A conserved serine, which carries the phosphopantetheine arm in the working protein, is the landmark of bacterial acyl carrier protein. It lay in an acidic patch of helices and loops that served here as the target for an antibody Fv. Every structure and every effect on binding was computed rather than measured.

The target sequence was: MSDIASRVKAIIVDKLGVSESEVTSEASFTNDLGADSLDTVELIMEFEKEFDIQIPDDQAENIATVDQAVKYIESSKA

The starting Fv, numbered sequentially along each chain, was: VH: QVQLVQSGAEVKKPGESVKVSCKASGYTINIYSLHWVRQAPGQGLEWMGWILAYYRLKQYNEKFKGRVTITADKSTSTAYMELSSLRSEDTAVYYCARRSFRLDYWGQGTTVTVSS VL: DIQMTQSPSSLSASVGDRVTITCKASQNVNNRVAWYQQKPGKAPKLLISSPTYLQSGVPSRFSGSGSGTDFTLTISSLQPEDFATYFCQQRKTYPYTFGQGTKVEIK

The two are predicted to dock like this:
Amino acid sequence: MSDIASRVKAIIVDKLGVSESEVTSEASFTNDLGADSLDTVELIMEFEKEFDIQIPDDQAENIATVDQAVKYIESSKA
Amino acid sequence: QVQLVQSGAEVKKPGESVKVSCKASGYTINIYSLHWVRQAPGQGLEWMGWILAYYRLKQYNEKFKGRVTITADKSTSTAYMELSSLRSEDTAVYYCARRSFRLDYWGQGTTVTVSS
Amino acid sequence: DIQMTQSPSSLSASVGDRVTITCKASQNVNNRVAWYQQKPGKAPKLLISSPTYLQSGVPSRFSGSGSGTDFTLTISSLQPEDFATYFCQQRKTYPYTFGQGTKVEIK
Repeated sequence: MSDIASRVKAIIVDKLGVSESEVTSEASFTNDLGADSLDTVELIMEFEKEFDIQIPDDQAENIATVDQAVKYIESSKA
Repeated sequence: QVQLVQSGAEVKKPGESVKVSCKASGYTINIYSLHWVRQAPGQGLEWMGWILAYYRLKQYNEKFKGRVTITADKSTSTAYMELSSLRSEDTAVYYCARRSFRLDYWGQGTTVTVSS
Repeated sequence: DIQMTQSPSSLSASVGDRVTITCKASQNVNNRVAWYQQKPGKAPKLLISSPTYLQSGVPSRFSGSGSGTDFTLTISSLQPEDFATYFCQQRKTYPYTFGQGTKVEIK
């Protein structure tokens, strides 16, 4: 698991209050992890803060799974 | 430390409006959603709505059908809840609460009494 | 609206007792349930979210379980400071709704 993936997972576990085993690469924030629309907005803000990046609203709309978040952040750091 | 301090008790007549303030300290008010929850005497809790001012987002409980307005002023670090066309059943304690994924900090409550 | 029904409405218990409070949702709310403690004249205090995640600073004698429609708050060994009213809340579907409360009184 990459450093980015580990840090994304840690945020999700802490903020959504889910177990580490529930946070799979394919997990959907809303369908699998119980996030509502406010949770997803807050998660994007947490990712921006943790990784010191900006996620434009139109890109944030495409981030619905753990893997999509990790891939976006990885591409932003490259 | 995070604190939410609300305005004092209000006594109102039916048909009037009330505006309750919630002053935040220890954090930046506009980047966390702020919720309003009320509790009628001897009753449970009722969610009224939230504001996330950074994104200019709001959500209201449809029960109040446009009678409730929630606002925030970053410059004074204060949020407001205004409830119009008051009825006796609006008598309650009104709480503000900060959300960071969870309602982790609550104001002390503001008692609003609606009587003729 | 999703109704959250708590059982029992009230109970009397002694210090050291194991206390169990249940909350039933009228529809599936997944894991989007939280538990709050409220003492007279005070604001609610968050204890548990999602529905097993213990809030920082909350004693480990509190635990939550459940998913879907049936949720439980357990206090393994009741302490004097635990006499209060407890509420569950669902946060899956607007409007967010609370259970009617369970009052825990000293015997």

In the starting model, heavy-chain F101 of CDR-H3 lay against target K15, L16, D39, E42, L43 and E46, and its backbone hydrogen-bonded to E42. Heavy-chain R99 formed salt bridges with target D36, D39 and E42, while heavy-chain S33 and W50 covered target L38, next to the landmark S37. Light-chain R32 also paired with target D39. Each round modified the parent sequence, meaning the best design up to that point, and was judged against it.

Given heavy-chain F101Y in the first round, the model expected diminished binding. The tyrosine gave up the phenylalanine's broad contact and only grazed target D14 and K15, and light-chain Y53 lost its hydrogen bond to target D14. New contacts from heavy-chain S33 and L52 evidently did not compensate. The added hydroxyl may have been awkward in a site lined partly by leucines.

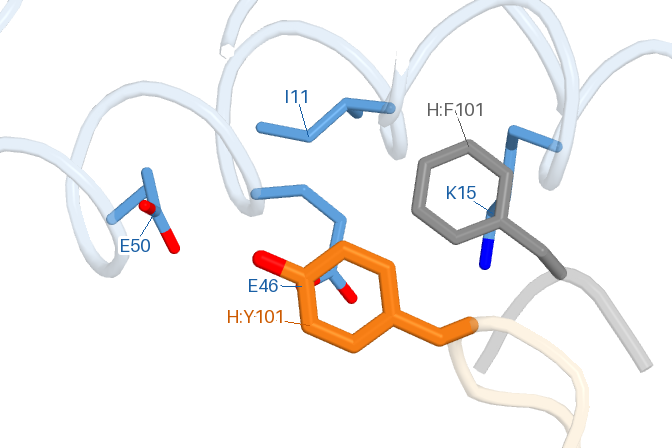
Heavy-chain F101Y near target K15 and E46, with the old binder laid onto the new pose, the old side chain gray, the new one orange and target residues blue. These views use one predicted model apiece and draw its polar contacts as dashes; the text follows the consensus of the predictions, so the two can differ.

Predicted affinity following light-chain N30F turned out higher. The asparagine in CDR-L1 had made no steady contact, whereas the phenylalanine rested on target N31 and G34. Glycine leaves the backbone exposed, which plausibly suited a flat ring. Light-chain N31 and K92 gained hydrogen bonds to the backbone of target L16 and T30, respectively, although light-chain R32 lost one to G34. The substitution entered the parent sequence.

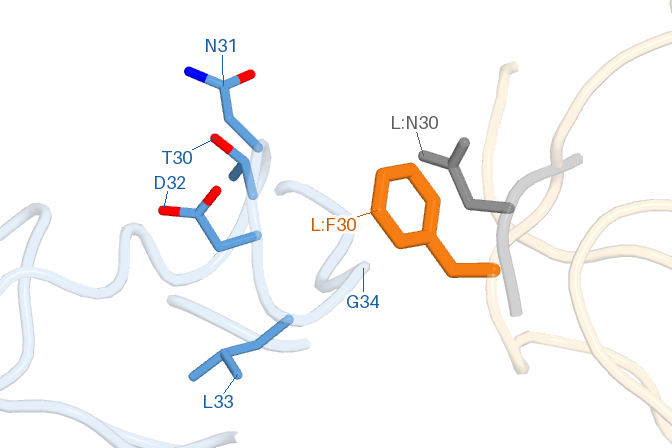
Light-chain N30F beside target N31 and G34.

The binder was next changed by heavy-chain L57F and light-chain F30I. What followed for predicted binding was impairment. Heavy-chain L57 in CDR-H2 had packed against target V41, which the bulkier ring scarcely reached. The isoleucine kept target G34 but lost N31, and the backbone hydrogen bonds just gained disappeared. Both positions had lost packing, so neither could be blamed alone.

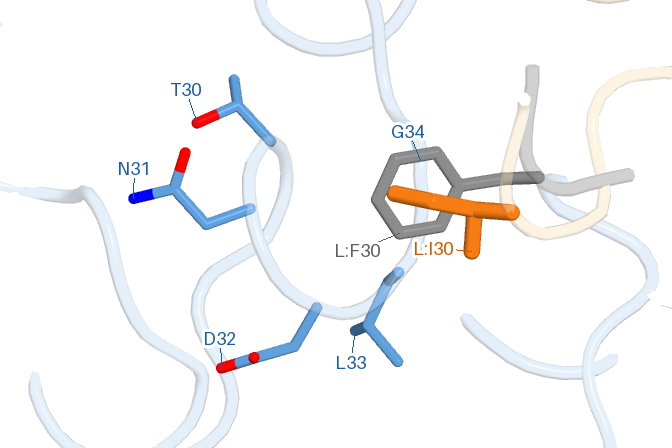
Light-chain F30I beside target N31 and G34.

All told, the heavy-chain Y55A variant was predicted to bind about as well as the parent sequence, which was retained. The CDR-H2 tyrosine had covered target V41 and M45, and alanine merely brushed V41. Heavy-chain L52 and Y54 took up contact with M45, however, which may explain why so large a side chain was dispensable.

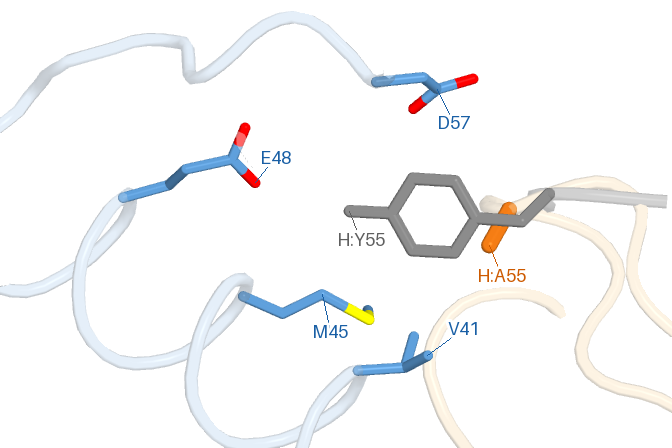
Heavy-chain Y55A near target V41 and M45.

It was light-chain F30E with light-chain Y94R that was evaluated next, and the result was modelled as a far looser binder. The glutamate made no steady contact where the ring had lain, and it brought negative charge toward an acidic protein. In CDR-L3, arginine gave up the tyrosine's hydrogen bond to target S37 and hardly met D36 or S37. The salt bridge from light-chain R32 to target D39 also disappeared.

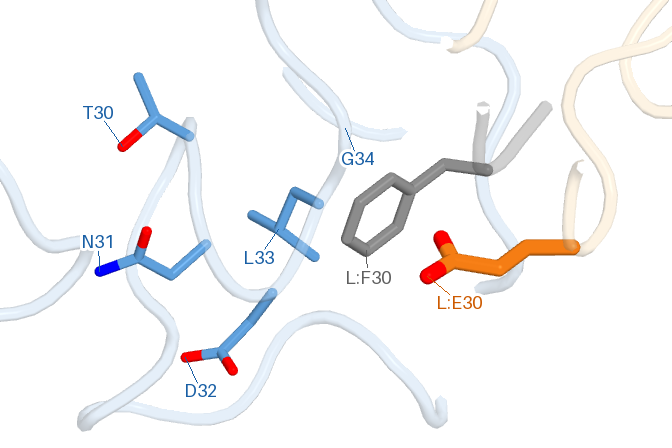
Light-chain F30E near target N31 and G34.

Bearing heavy-chain I31Y and light-chain F30Y, the binder was predicted to bind with essentially unchanged strength. Light-chain Y30 lay on target N31 and G34 just as phenylalanine had, suggesting that the ring was the useful feature. Heavy-chain Y31 in CDR-H1 packed against target M45, which isoleucine had only skimmed, but the pair brought no net advantage and was not kept.

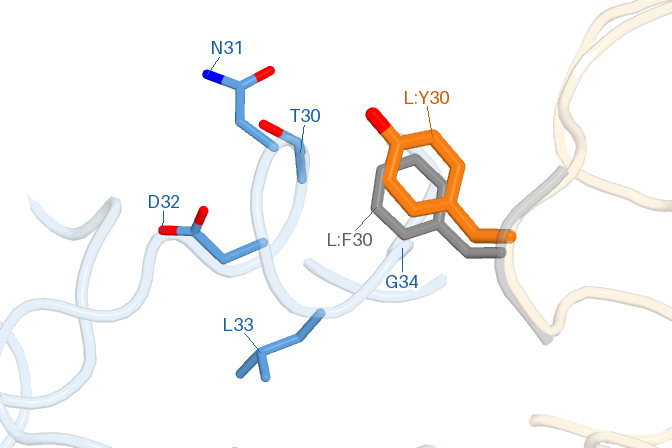
Light-chain F30Y beside target N31 and G34.

Given heavy-chain W50K and light-chain Y96R, the model expected greatly diminished binding. The tryptophan had covered target L38, and the tyrosine had hydrogen-bonded to target D36. The variant could not be placed reliably on the target, so its contacts were unknown. Flexible, charged side chains were presumably poor replacements for rings around an exposed leucine, even with acids nearby.

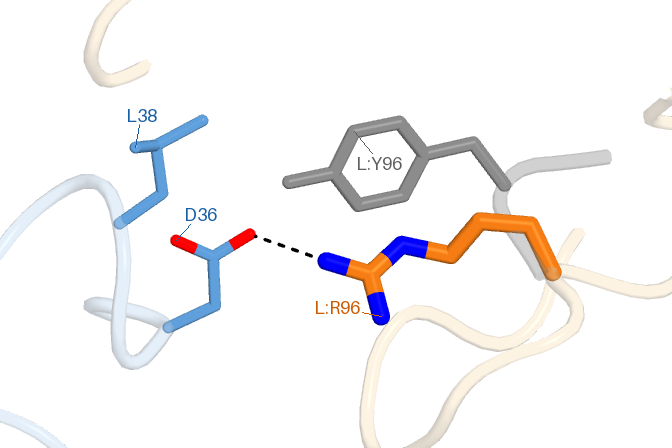
Light-chain Y96R with target D36 and L38.

Computed affinity following heavy-chain F101H and light-chain K92N turned out much lower. Histidine still touched target K15 and L16 and formed hydrogen bonds to D39 and the L16 backbone, but it lost the packing on E42, L43 and E46. The short asparagine no longer reached the backbone of target T30 and A35, which the CDR-L3 lysine had bound. The whole pose shifted, and light-chain F30 left its seat. The new polar contacts apparently could not repay these losses.

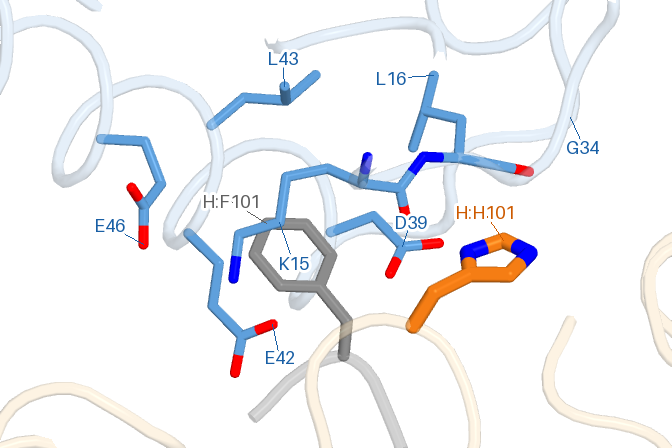
Heavy-chain F101H among target K15, L16, D39, E42, L43 and E46.

The binder was then changed by heavy-chain F101Y together with light-chain R32L. The predicted consequence was severe impairment. This time the tyrosine stayed in the phenylalanine's site and added hydrogen bonds to the backbone of target E42 and L43, so the site could hold it. Leucine packed on target G34 and A35 but surrendered the arginine's salt bridge to D39 and its hydrogen bond to the L16 backbone. Although light-chain R91 took over D39, other light-chain bonds to the target backbone were lost. The drop exceeded that from F101Y alone, hinting at a role for R32, though the parent sequences differed.

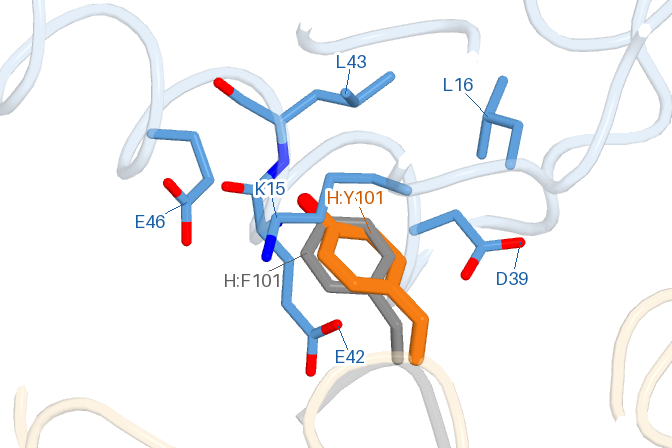
Heavy-chain F101Y among target K15, L16, D39, E42, L43 and E46.

Taken together, heavy-chain H35G and S100I gave a variant predicted to bind far more weakly. The original residues had made only glancing contact, with target L38 and E42 respectively, and no trustworthy pose emerged for the variant. Direct contacts therefore did not explain the result. These residues may instead have supported the shape of CDR-H3, where S100 lay between R99 and F101.

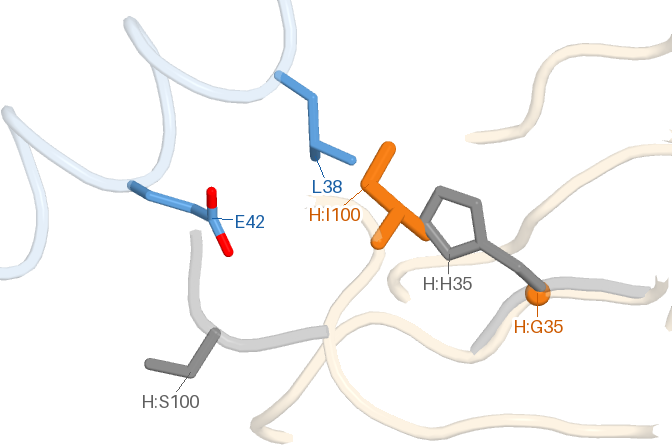
Heavy-chain S100I and H35G near target L38 and E42, with the variant laid onto the earlier design's pose.

Heavy-chain R99G and light-chain Y96F were evaluated next, and the resulting binder was computed to be looser than the parent sequence. Glycine removed the salt bridges to target D36, D39 and E42, along with packing on L38. Phenylalanine still lay against D36 but lacked the hydroxyl to hydrogen-bond with it. Heavy-chain S33 picked up target E42, yet the acidic cluster had lost partners through both substitutions, a likely source of the decline.

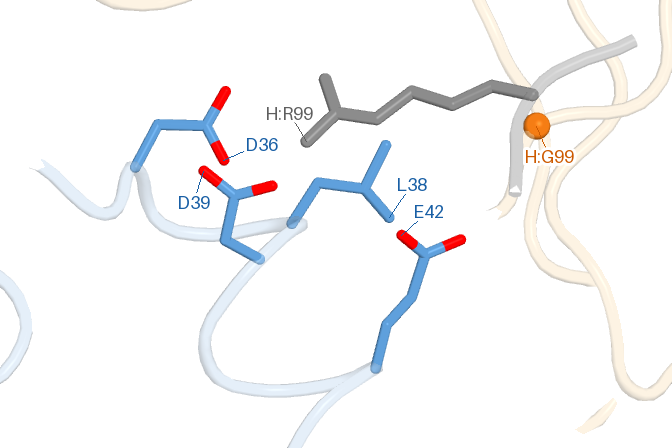
Heavy-chain R99G facing target D36, L38, D39 and E42.

Bearing heavy-chain I31E and Y55K, the binder was expected to bind more strongly. The glutamate, like the isoleucine before it, only brushed target M45. The lysine kept contact with M45 and formed a new salt bridge to target D57, while heavy-chain L52 and Y54 also closed on M45. Since alanine at position 55 had been neutral, the salt bridge was the likeliest explanation, though neither substitution was tested alone. Both were carried forward.

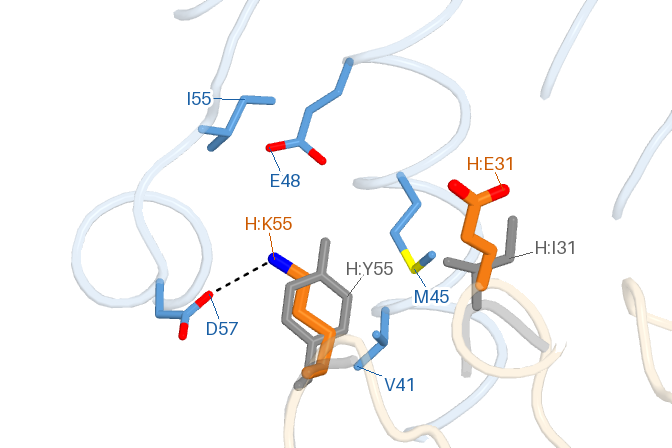
Heavy-chain Y55K and I31E near target V41, M45 and D57.

Given light-chain Y53R and K92R, the model expected improved binding. Y53 in CDR-L2 had no steady contact in this parent sequence, whereas arginine hydrogen-bonded to the backbone of target V13 and D14 and lay against G17. Light-chain R92 kept the lysine's bonds to the backbone of target T30 and A35 and added one to G34. Guanidinium groups can donate to several carbonyls at once, which probably suited these junctions of helix and loop. The pair joined the parent sequence, with their separate contributions unresolved.

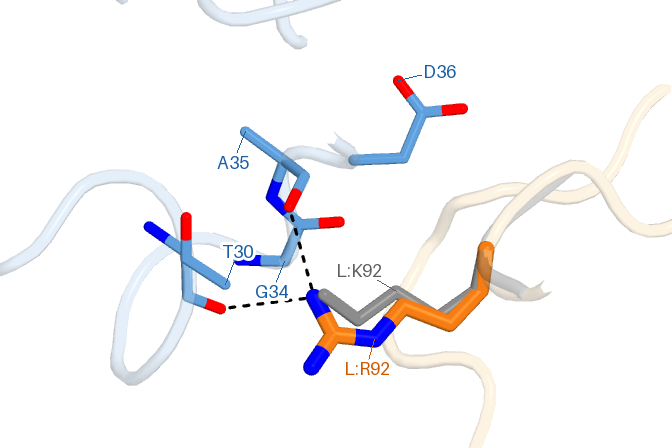
Light-chain K92R beside target T30, G34 and A35.

Predicted affinity following heavy-chain L57S and F101M turned out lower. Serine abandoned target V41. Methionine preserved much of the phenylalanine's packing but missed target L43 and E46, and heavy-chain R99 lost its salt bridge to target D36. Both substitutions reduced nonpolar contact, and the flexible methionine may have filled its site less well than a ring.

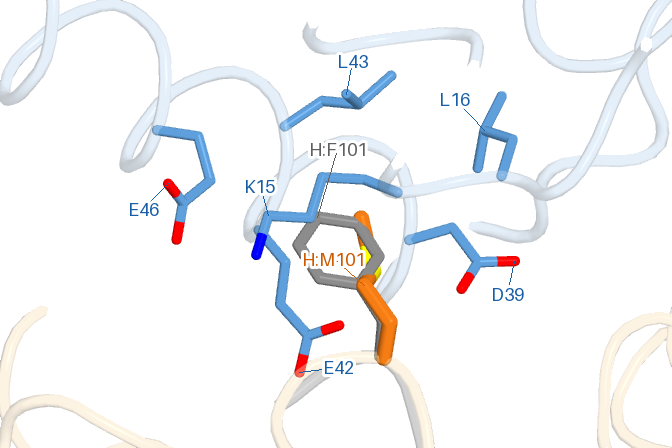
Heavy-chain F101M among target K15, L16, D39, E42, L43 and E46.

The binder was changed by light-chain N31H alone, and predicted binding suffered. The CDR-L1 asparagine had hydrogen-bonded to the backbone of target L16 and G17. Histidine kept the bond to L16 but merely packed on G17 and V18. Light-chain R32 also lost its packing on target L16, and light-chain R92 its bond to target G34. The small amide seemed to fit this stretch of backbone better.

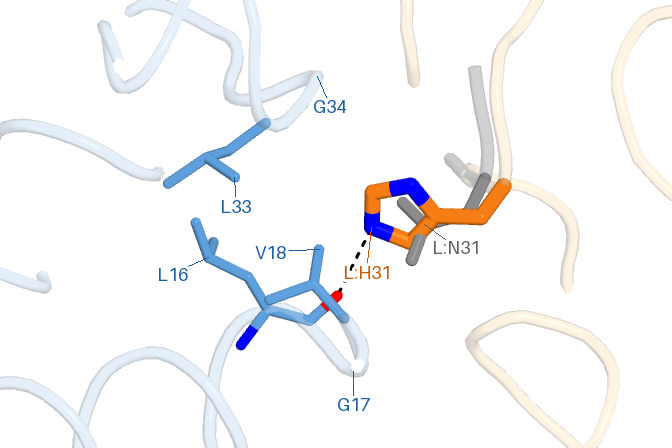
Light-chain N31H beside target L16, G17 and V18.

On balance, the variant with heavy-chain N30T and R102K was predicted to bind much as the parent sequence did, and it was not adopted. Neither residue at position 30 engaged the target steadily. Lysine in CDR-H3 lost the arginine's hydrogen bond to the backbone of target K15, which suggested that this bond contributed little.

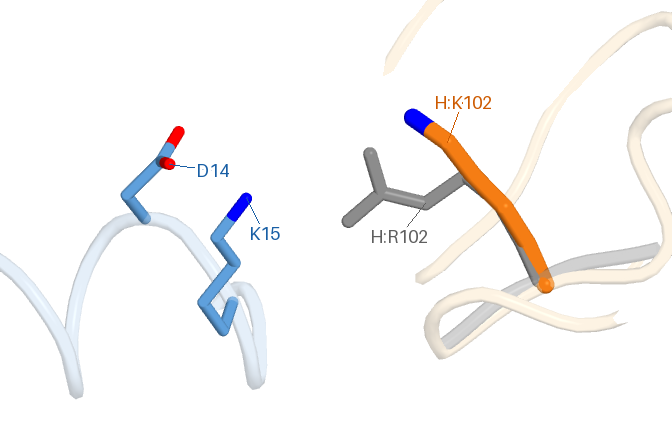
Heavy-chain R102K near target D14 and K15.

It was heavy-chain Y54L with R99K that came under evaluation next, and the result was modelled as about as tight a binder as the parent sequence, which again stayed. Leucine largely withdrew from target M45, but heavy-chain L52 moved in. Lysine retained the packing on target L38 and the salt bridges to D39 and E42, losing the one to D36. Set beside the glycine variant, this suggested that a long, positive side chain mattered more than arginine specifically.

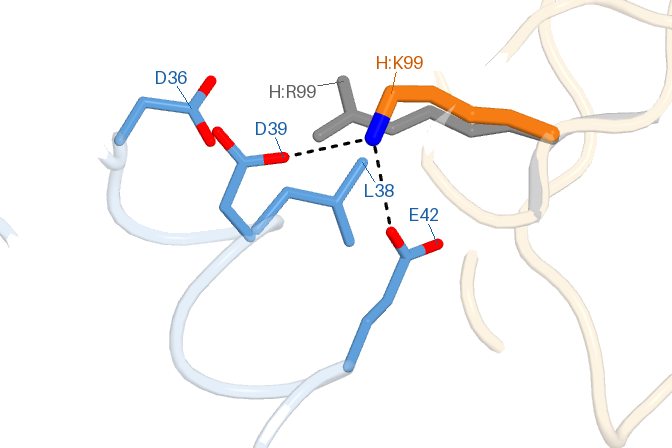
Heavy-chain R99K facing target D36, L38, D39 and E42.

The best design overall combined heavy-chain I31E and Y55K with light-chain N30F, Y53R and K92R. It had a confidently modelled interface and was predicted to bind far better than the starting Fv.

Its sequence was: VH: QVQLVQSGAEVKKPGESVKVSCKASGYTINEYSLHWVRQAPGQGLEWMGWILAYKRLKQYNEKFKGRVTITADKSTSTAYMELSSLRSEDTAVYYCARRSFRLDYWGQGTTVTVSS VL: DIQMTQSPSSLSASVGDRVTITCKASQNVFNRVAWYQQKPGKAPKLLISSPTRLQSGVPSRFSGSGSGTDFTLTISSLQPEDFATYFCQQRRTYPYTFGQGTKVEIK

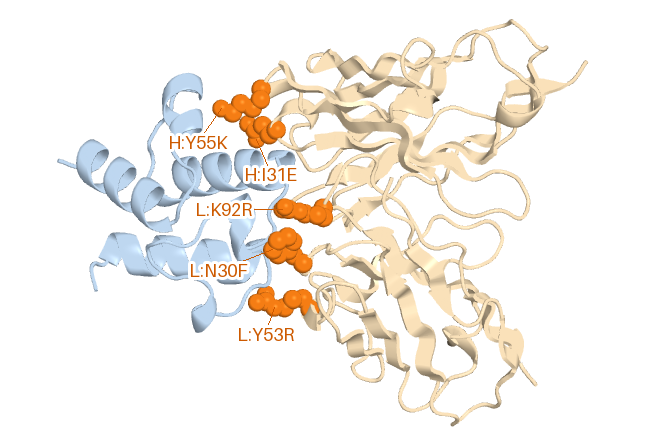
The final complex, with the target pale blue, the binder pale orange and side chains that differ from the start as orange spheres.

The predictions favored a nonpolar core with well-placed positive charges around it. The core consisted of phenylalanine at heavy-chain 101 against target L16 and L43, tryptophan at heavy-chain 50 over target L38, and leucine at heavy-chain 57 on target V41. Arginine or lysine at heavy-chain 99 and arginine at light-chain 32 met the acids around target D39, while light-chain tyrosines 94 and 96 bonded to target S37 and D36. At the rim, the favored designs had lysine at heavy-chain 55 for target D57 and an aromatic ring at light-chain 30 over target G34. They also bound exposed target backbone through asparagine at light-chain 31 and arginines at light-chain 53 and 92.

The predictions disfavored variants that replaced heavy-chain F101, removed the charges facing target D39, traded the rings near target L38 and D36 for basic residues, or altered heavy-chain H35 and S100. Most of these changes came in pairs, so they implicated regions more firmly than single residues. Positive charge appeared useful where it reached a carboxylate or backbone carbonyl without sacrificing an established contact in the core.